# Fitting a helical minibinder to a glycine cleavage H protein

The site on this lipoate-binding H protein from Levilactobacillus poses a problem of mixed chemistry. Leucines, valine and prolines offer nonpolar surface, while nearby aspartates and exposed backbone need polar partners. A 70-residue minibinder has to serve both, mainly with its second and third helices.

Target sequence: MIDRLETSADALWLTPQAPGIVRLGFADNGRELVGPVKHLTWQTQTGRVNLGDPFLMVEGTKETIVLRFPLAGRIKQINPDLVAHPEWLDTHNDARDWMVDLDDE

Starting binder: SREETAARGRASQEGMFGDPQQSDRMMRKLVGVFERDLLAKVRAGEITEEQREELLRERREQVEDSLRRQ

Modelled complex:
Amino acid sequence: MIDRLETSADALWLTPQAPGIVRLGFADNGRELVGPVKHLTWQTQTGRVNLGDPFLMVEGTKETIVLRFPLAGRIKQINPDLVAHPEWLDTHNDARDWMVDLDDE
Amino acid sequence: SREETAARGRASQEGMFGDPQQSDRMMRKLVGVFERDLLAKVRAGEITEEQREELLRERREQVEDSLRRQ
């Protein structure tokens, strides 16, 4: 079972992926807030980031929100297919619904 | 027995199948995220301080288990 540890304040879940790497994704309370997801716009895709820096604008049928990093780190990778498939954030498919892998260095 | 003790000591220090300093740093970062989240819930009246303490303990264990599996 994947340990999706949710932080409601950020509308994110976090999962350790490898030594020094944490994966971020969209939490259920964020899904409930925005409704079915229509569009995604990356705010930050590479480089070092700080707590609170914006990384993804999520436009749903009910609301638009901007997701922000819940911790500092270096972006290892983003999910490059999400912008083309915003509806993947409406699902719980581990291969598809992740957003960012952060390196803590 | 010395080799077993040394191996157990090293595994205990590295606990998470990696560099002990890296695991400890990641542990502190993740726990900090949840401390902030749970404090926000107390301030919003969603949980009590007693519930916050219990949830934080549970979250810390979940983080440890997740890092151990890496």
């Amino acid at each position: 079972m994947i340990d999706r540890l949710e932080t409601s304040a950020d509308a994110l879940w976090l999962t350790p992926q490898a030594p020094g790497i944490v994966r971020l994704g969209f939490a259920d309370n964020g899904r409930e807030l925005v409704g079915p997801v229509k569009h995604l716009t990356w705010q930050t895709q590479t480089g070092r980031v700080n707590l609170g820096d914006p990384f993804l604008m999520v436009e749903g049928t009910k609301e638009t929100i901007v997701l922000r990093f819940p911790l500092a780190g270096r972006i290892k990778q983003i999910n490059p297919d999400l912008v083309a498939h915003p509806e993947w954030l409406d699902t719980h498919n581990d291969a598809r619904d992740w957003m960012v892998d952060l390196d803590d260095e | 027995s010395r080799e077993e003790t040394a191996a157990r000591g090293r595994a205990s220090q590295e606990g998470m199948f990696g560099d002990p300093q890296q695991s400890d740093r990641m542990m502190r970062k993740l726990v900090g995220v949840f401390e902030r989240d749970l404090l926000a819930k107390v301030r919003a009246g969603e949980i009590t301080e007693e519930q916050r303490e219990e949830l934080l303990r549970e979250r810390r264990e979940q983080v440890e288990d997740s890092l151990r599996r890496q």

All structures and binding effects here are computed, and none is measured. Each candidate is built on the incumbent, the best design so far, and compared with it. Swaps are always in the binder.

## 1. R59→K

R59, on helix 3, hydrogen-bonds to the backbone of target E6. The candidate is predicted to bind better and becomes the incumbent. K59 makes no steady target contact, so the old bond appears dispensable, though the contacts do not explain the gain.

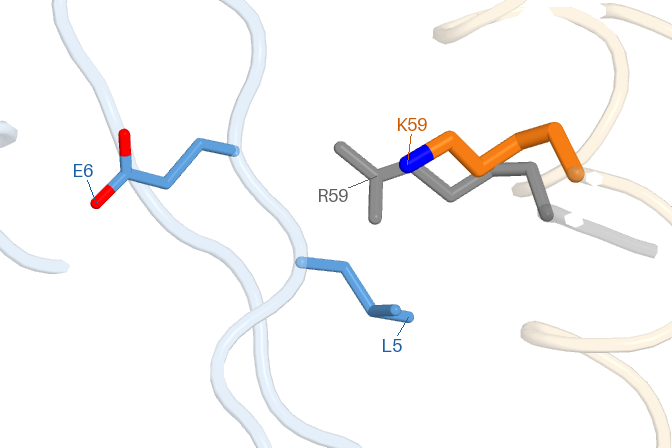
R59→K near target L5 and E6, with the old side chain gray, the new one orange and the target's residues blue. These views use one predicted model apiece and draw its polar contacts as dashes; the text follows the consensus of the predictions, so the two can differ.

## 2. S66→M

S66, on helix 3, rests against target P16. Predicted binding is about the same, and the incumbent stays. Methionine also reaches target D3 and L5, but helix 2 contacts reshuffle, and the wider coverage brings no clear benefit.

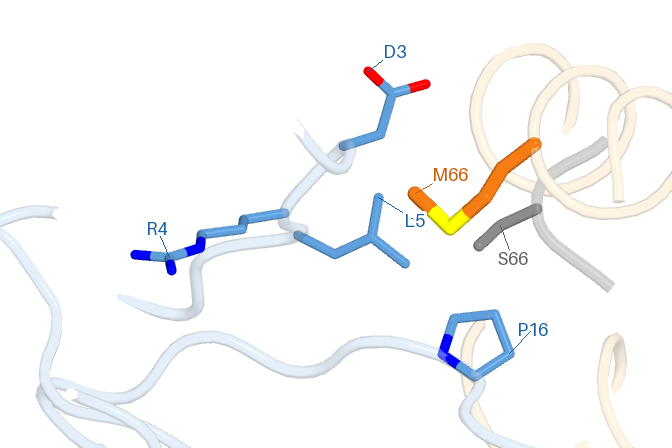
S66→M beside target D3, L5 and P16.

## 3. M26→K and V33→I

Both sit on helix 2: M26 lies against target G20, I21, V22 and D104, and V33 against target T7, L14 and P70. This candidate is predicted to bind far worse, with no reliable bound arrangement. Burying a lysine charge may be costly, or isoleucine may crowd its neighbors; neither is tested alone.

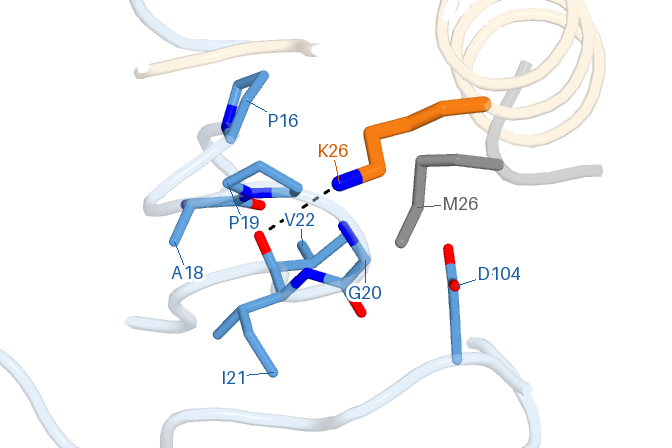
M26→K near target G20, I21, V22 and D104.

## 4. D37→E, E64→A and S66→M

D37, on helix 2, touches target T7 and hydrogen-bonds to target S8 and A9. On helix 3, E64 has no steady partner and S66 meets target P16. The prediction is for better binding, and all three swaps enter the incumbent.

E37 hydrogen-bonds to target T7 and S8 and contacts A9, despite the like charge of target D10 nearby. A64 stays out of contact, and M66 again covers target D3, L5 and P16. Since S66→M alone changes little, the gain probably needs one or both of the other swaps, perhaps through glutamate's longer reach.

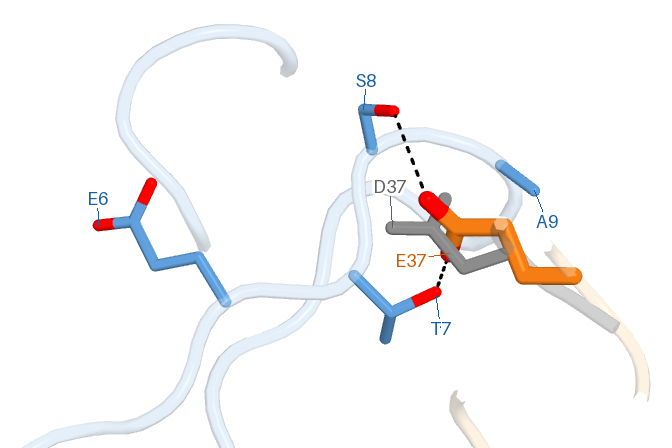
D37→E beside target T7, S8 and A9.

## 5. R25→Y, K41→L and R69→K

R25 on helix 2 and R69 on helix 3 form salt bridges with target D104 and D3 respectively, while K41 grazes target S8. Binding is predicted to be far worse. Y25 hydrogen-bonds to target D104, K69 keeps its bridge, and L41 has no steady contact. Losing the charge pair at 25 is a plausible but unisolated cause.

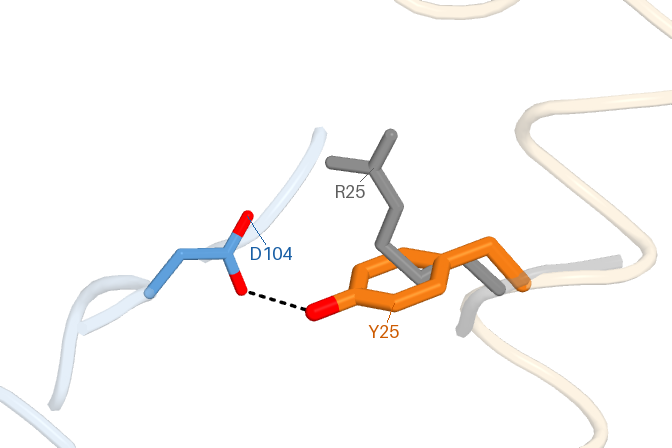
R25→Y beside target D104.

## 6. K29→H and L67→N

K29, on helix 2, bridges to target D104, hydrogen-bonds to the target G20 backbone and leans on target L71. L67, on helix 3, covers target P16. The candidate is predicted to bind far worse, and its placement is uncertain. Histidine is shorter and mostly neutral, and asparagine is a poor match for a proline ring, so either could be responsible.

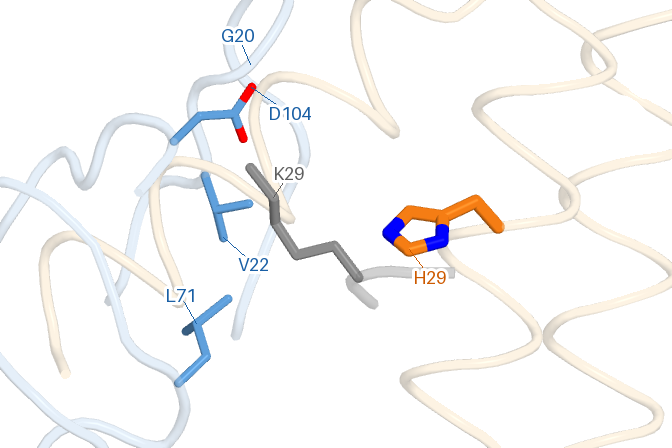
K29→H, laid onto the earlier design's pose, near target G20, L71 and D104.

## 7. M26→I and K59→V

M26 now contacts target P16, G20 and V22; K59 has no steady partner. Together the swaps are predicted to bind worse. I26 keeps target G20 and V22 and adds D104 but loses P16, while binder L30 loses target L5. V59 makes no steady contact. Branched isoleucine may fit less well than flexible methionine, though valine could also weaken helix 3.

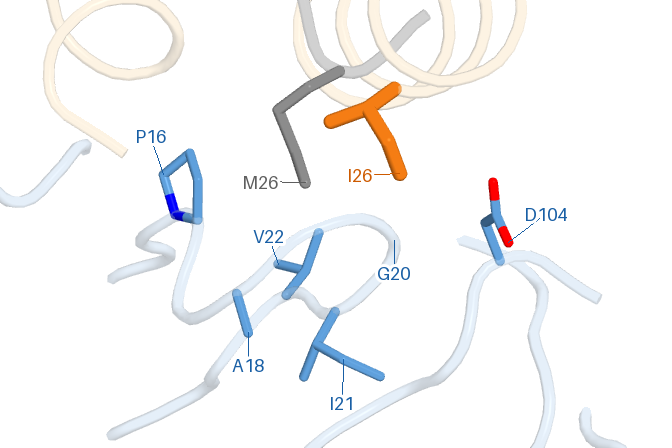
M26→I near target P16, G20, V22 and D104.

## 8. M26→Q and K29→N

M26 supplies packing around target P16 and V22, and K29 a salt bridge to target D104. Predicted binding is far worse, and no dependable pose emerges. The two amides give up nonpolar character and positive charge together, which probably undermines this stretch of helix 2.

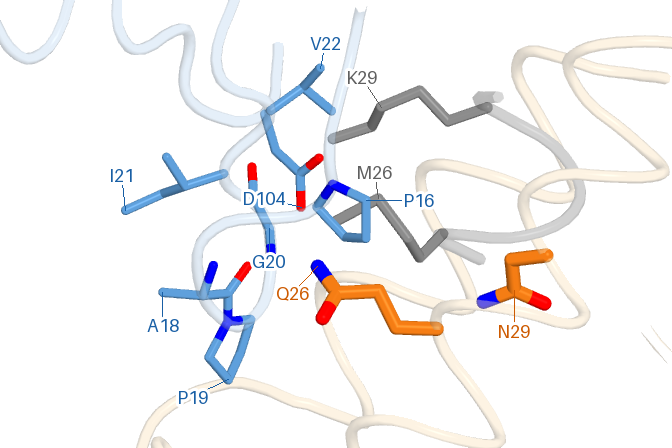
M26→Q and K29→N, laid onto the earlier design's pose, near target P16, G20, V22 and D104.

## 9. M16→K and M66→L

M16, in a binder loop, touches target A18 and P19; M66 spans target D3, L5 and P16. The candidate is predicted to bind about as well, and is not kept. K16 hydrogen-bonds to the target Q17 backbone. L66 retains target L5 and P16, suggesting that leucine does much the same nonpolar job.

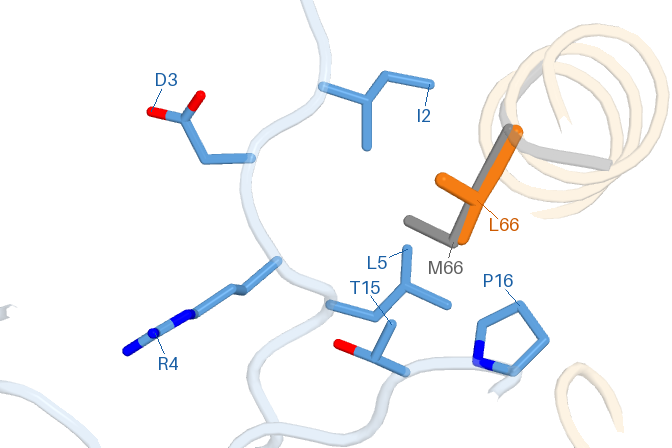
M66→L near target D3, L5 and P16.

## 10. Q22→Y, R36→N and R69→Q

On helix 2, Q22 brushes target P19, while R36 lies on target L51 and hydrogen-bonds to the target P70 backbone. R69 pairs with target D3. Worse binding is predicted. Y22 gains packing on target A18 and P19 and a backbone hydrogen bond, but N36 and Q69 only skim their old partners L51 and D3. The lost arginine interactions probably outweigh the new ones.

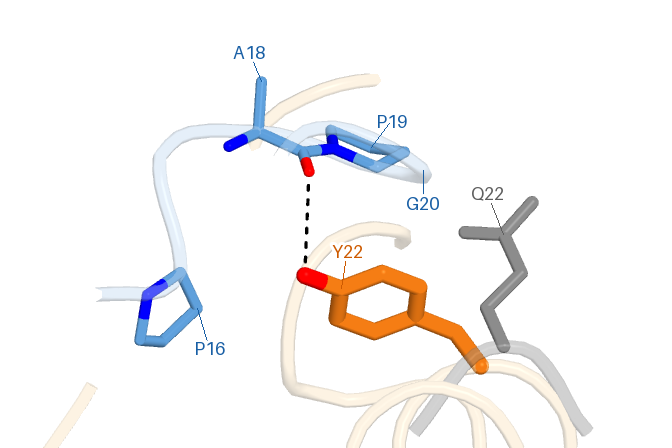
Q22→Y beside target A18 and P19.

## 11. K29→R, F34→W and Q62→N

K29 engages target G20, L71 and D104. F34, on helix 2, covers target L5, E6 and T7, and Q62, on helix 3, touches target L5. This combination is predicted to bind worse.

R29 hydrogen-bonds to the backbone of target G20, L102 and D103 but lacks the salt bridge. W34 keeps its packing and adds a bond to the target E6 backbone, while N62 loses contact. The missing bridge, tryptophan's bulk or reduced cover on target L5 could each outweigh the extra hydrogen bonds.

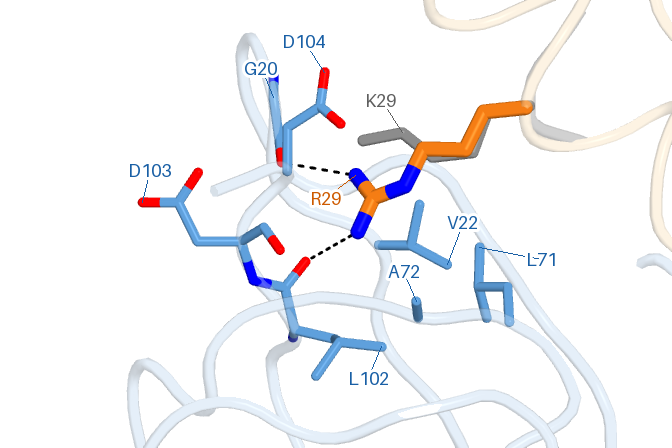
K29→R near target G20, L102, D103 and D104.

## 12. F17→Y and M66→R

F17, in the binder loop, lies over target P16, A18 and P19, and M66 over target D3, L5 and P16. The prediction is for far worse binding. Y17 has no steady contact, R66 keeps only target P16 without pairing with D3, and binder K29 loses its salt bridge. Added polarity at these largely nonpolar contacts may unsettle the wider interface.

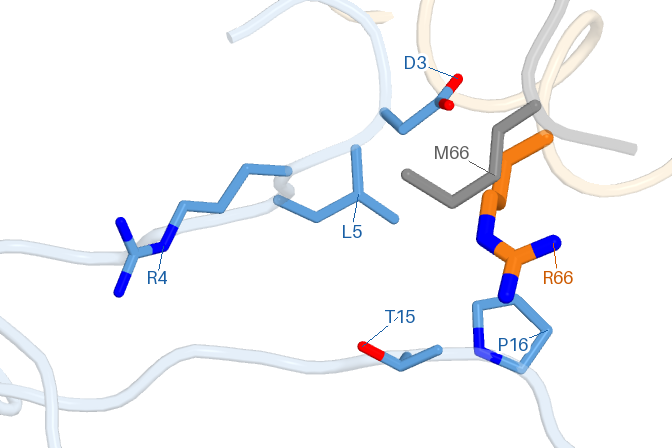
M66→R near target D3, L5 and P16.

## 13. K29→R and L38→Y

K29 holds target G20, L71 and D104; L38, also on helix 2, has no steady target contact. The pair is predicted to bind better and joins the incumbent. R29 hydrogen-bonds to the backbone of target G20 and L102 and, unlike in candidate 11, keeps the bridge to D104. That combination may help, but Y38, although out of contact, could contribute through the binder's own fold.

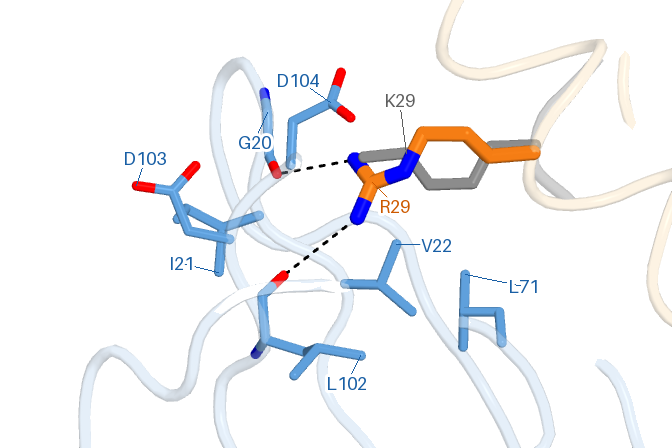
K29→R beside target G20, L102 and D104.

## 14. M16→K

M16 now touches only target P19. Predicted binding is essentially unchanged, so the incumbent stands. K16 just brushes the proline, which suggests that this loop contact contributes little.

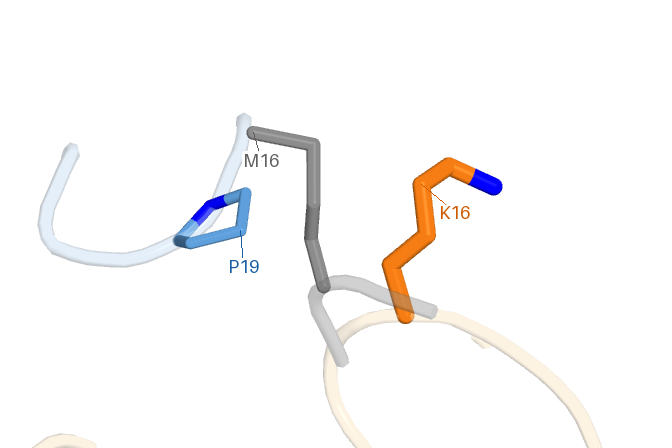
M16→K beside target P19.

## 15. E4→A, M16→K and Q22→D

E4, on helix 1, has no steady target contact; M16 touches target P19 and Q22 grazes it. The candidate is predicted to bind comparably and is set aside. A4 remains out of contact, K16 hydrogen-bonds to the target Q17 backbone, and D22 still grazes P19. These positions appear peripheral.

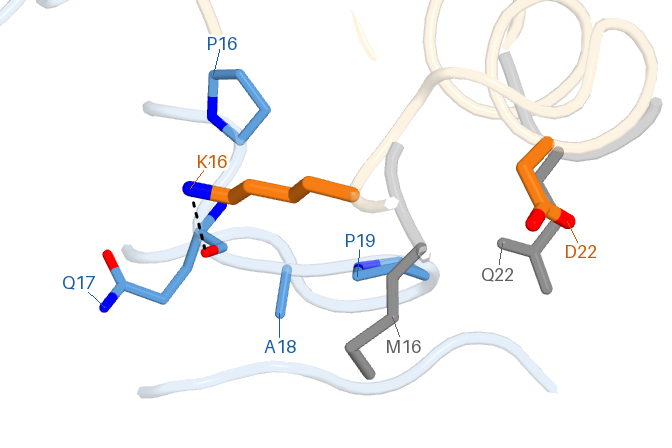
M16→K and Q22→D near target Q17, A18 and P19.

## 16. Q22→D and R29→K

Q22 skims target P19, while R29 bonds to target G20 and L102 and pairs with D104. Little change in binding is predicted, and the incumbent remains. D22 rests on target P19. K29 loses target L102 but keeps the G20 bond and salt bridge, and touches target V22 and L71. Either base seems to serve, which cautions against crediting arginine alone for candidate 13.

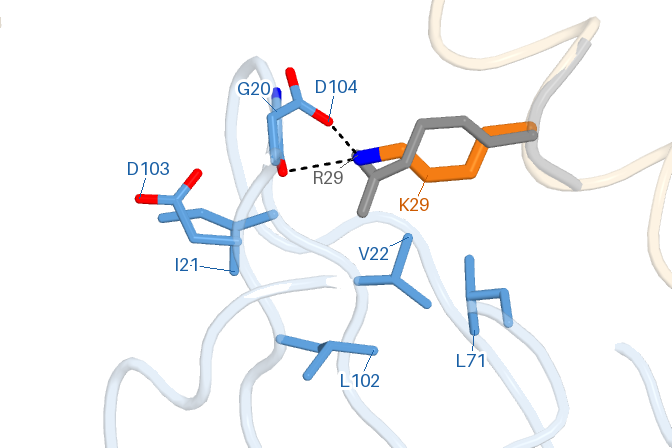
R29→K near target G20, V22, L71 and D104.

## What this target wants

The best design is candidate 13, carrying K29→R, D37→E, L38→Y, R59→K, E64→A and S66→M. It is predicted to bind far better than the start, with a confidently modelled interface.

Final binder: SREETAARGRASQEGMFGDPQQSDRMMRRLVGVFEREYLAKVRAGEITEEQREELLREKREQVADMLRRQ

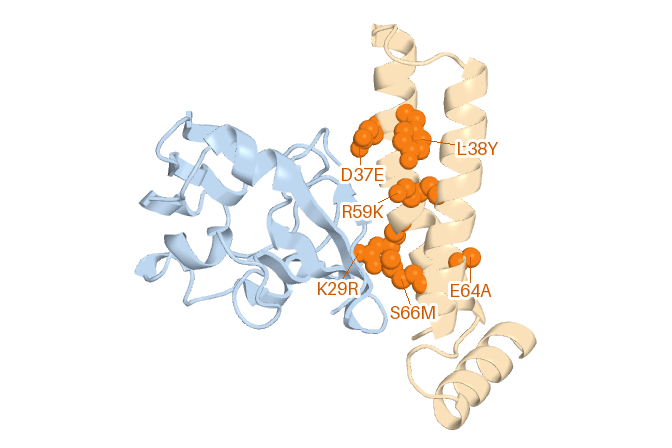
The final complex, with the target pale blue, the binder pale orange and side chains that differ from the start as orange spheres.

The predictions favor a nonpolar center. Binder M26, L30, V33 and F34 cover target L5, L14, P16, V22 and P70, supported by F17 on the loop and V63, M66 and L67 on helix 3. Methionine is the favored residue among those tried at 26, and methionine or leucine suits 66.

Around this center, they favor long polar side chains: lysine or arginine at 29 and arginine at 25 for target D104, a base at 69 for target D3, arginine at 36 for the target P70 backbone, and glutamate at 37 for target T7 and S8. Binder positions 16 and 22 appear tolerant.

The changes to avoid are charge or added polarity at 17, 26, 66 and 67, and neutral replacements for the bases at 25, 29, 36 and 69. These warnings come from combined swaps, so each position's share of the predicted loss remains uncertain.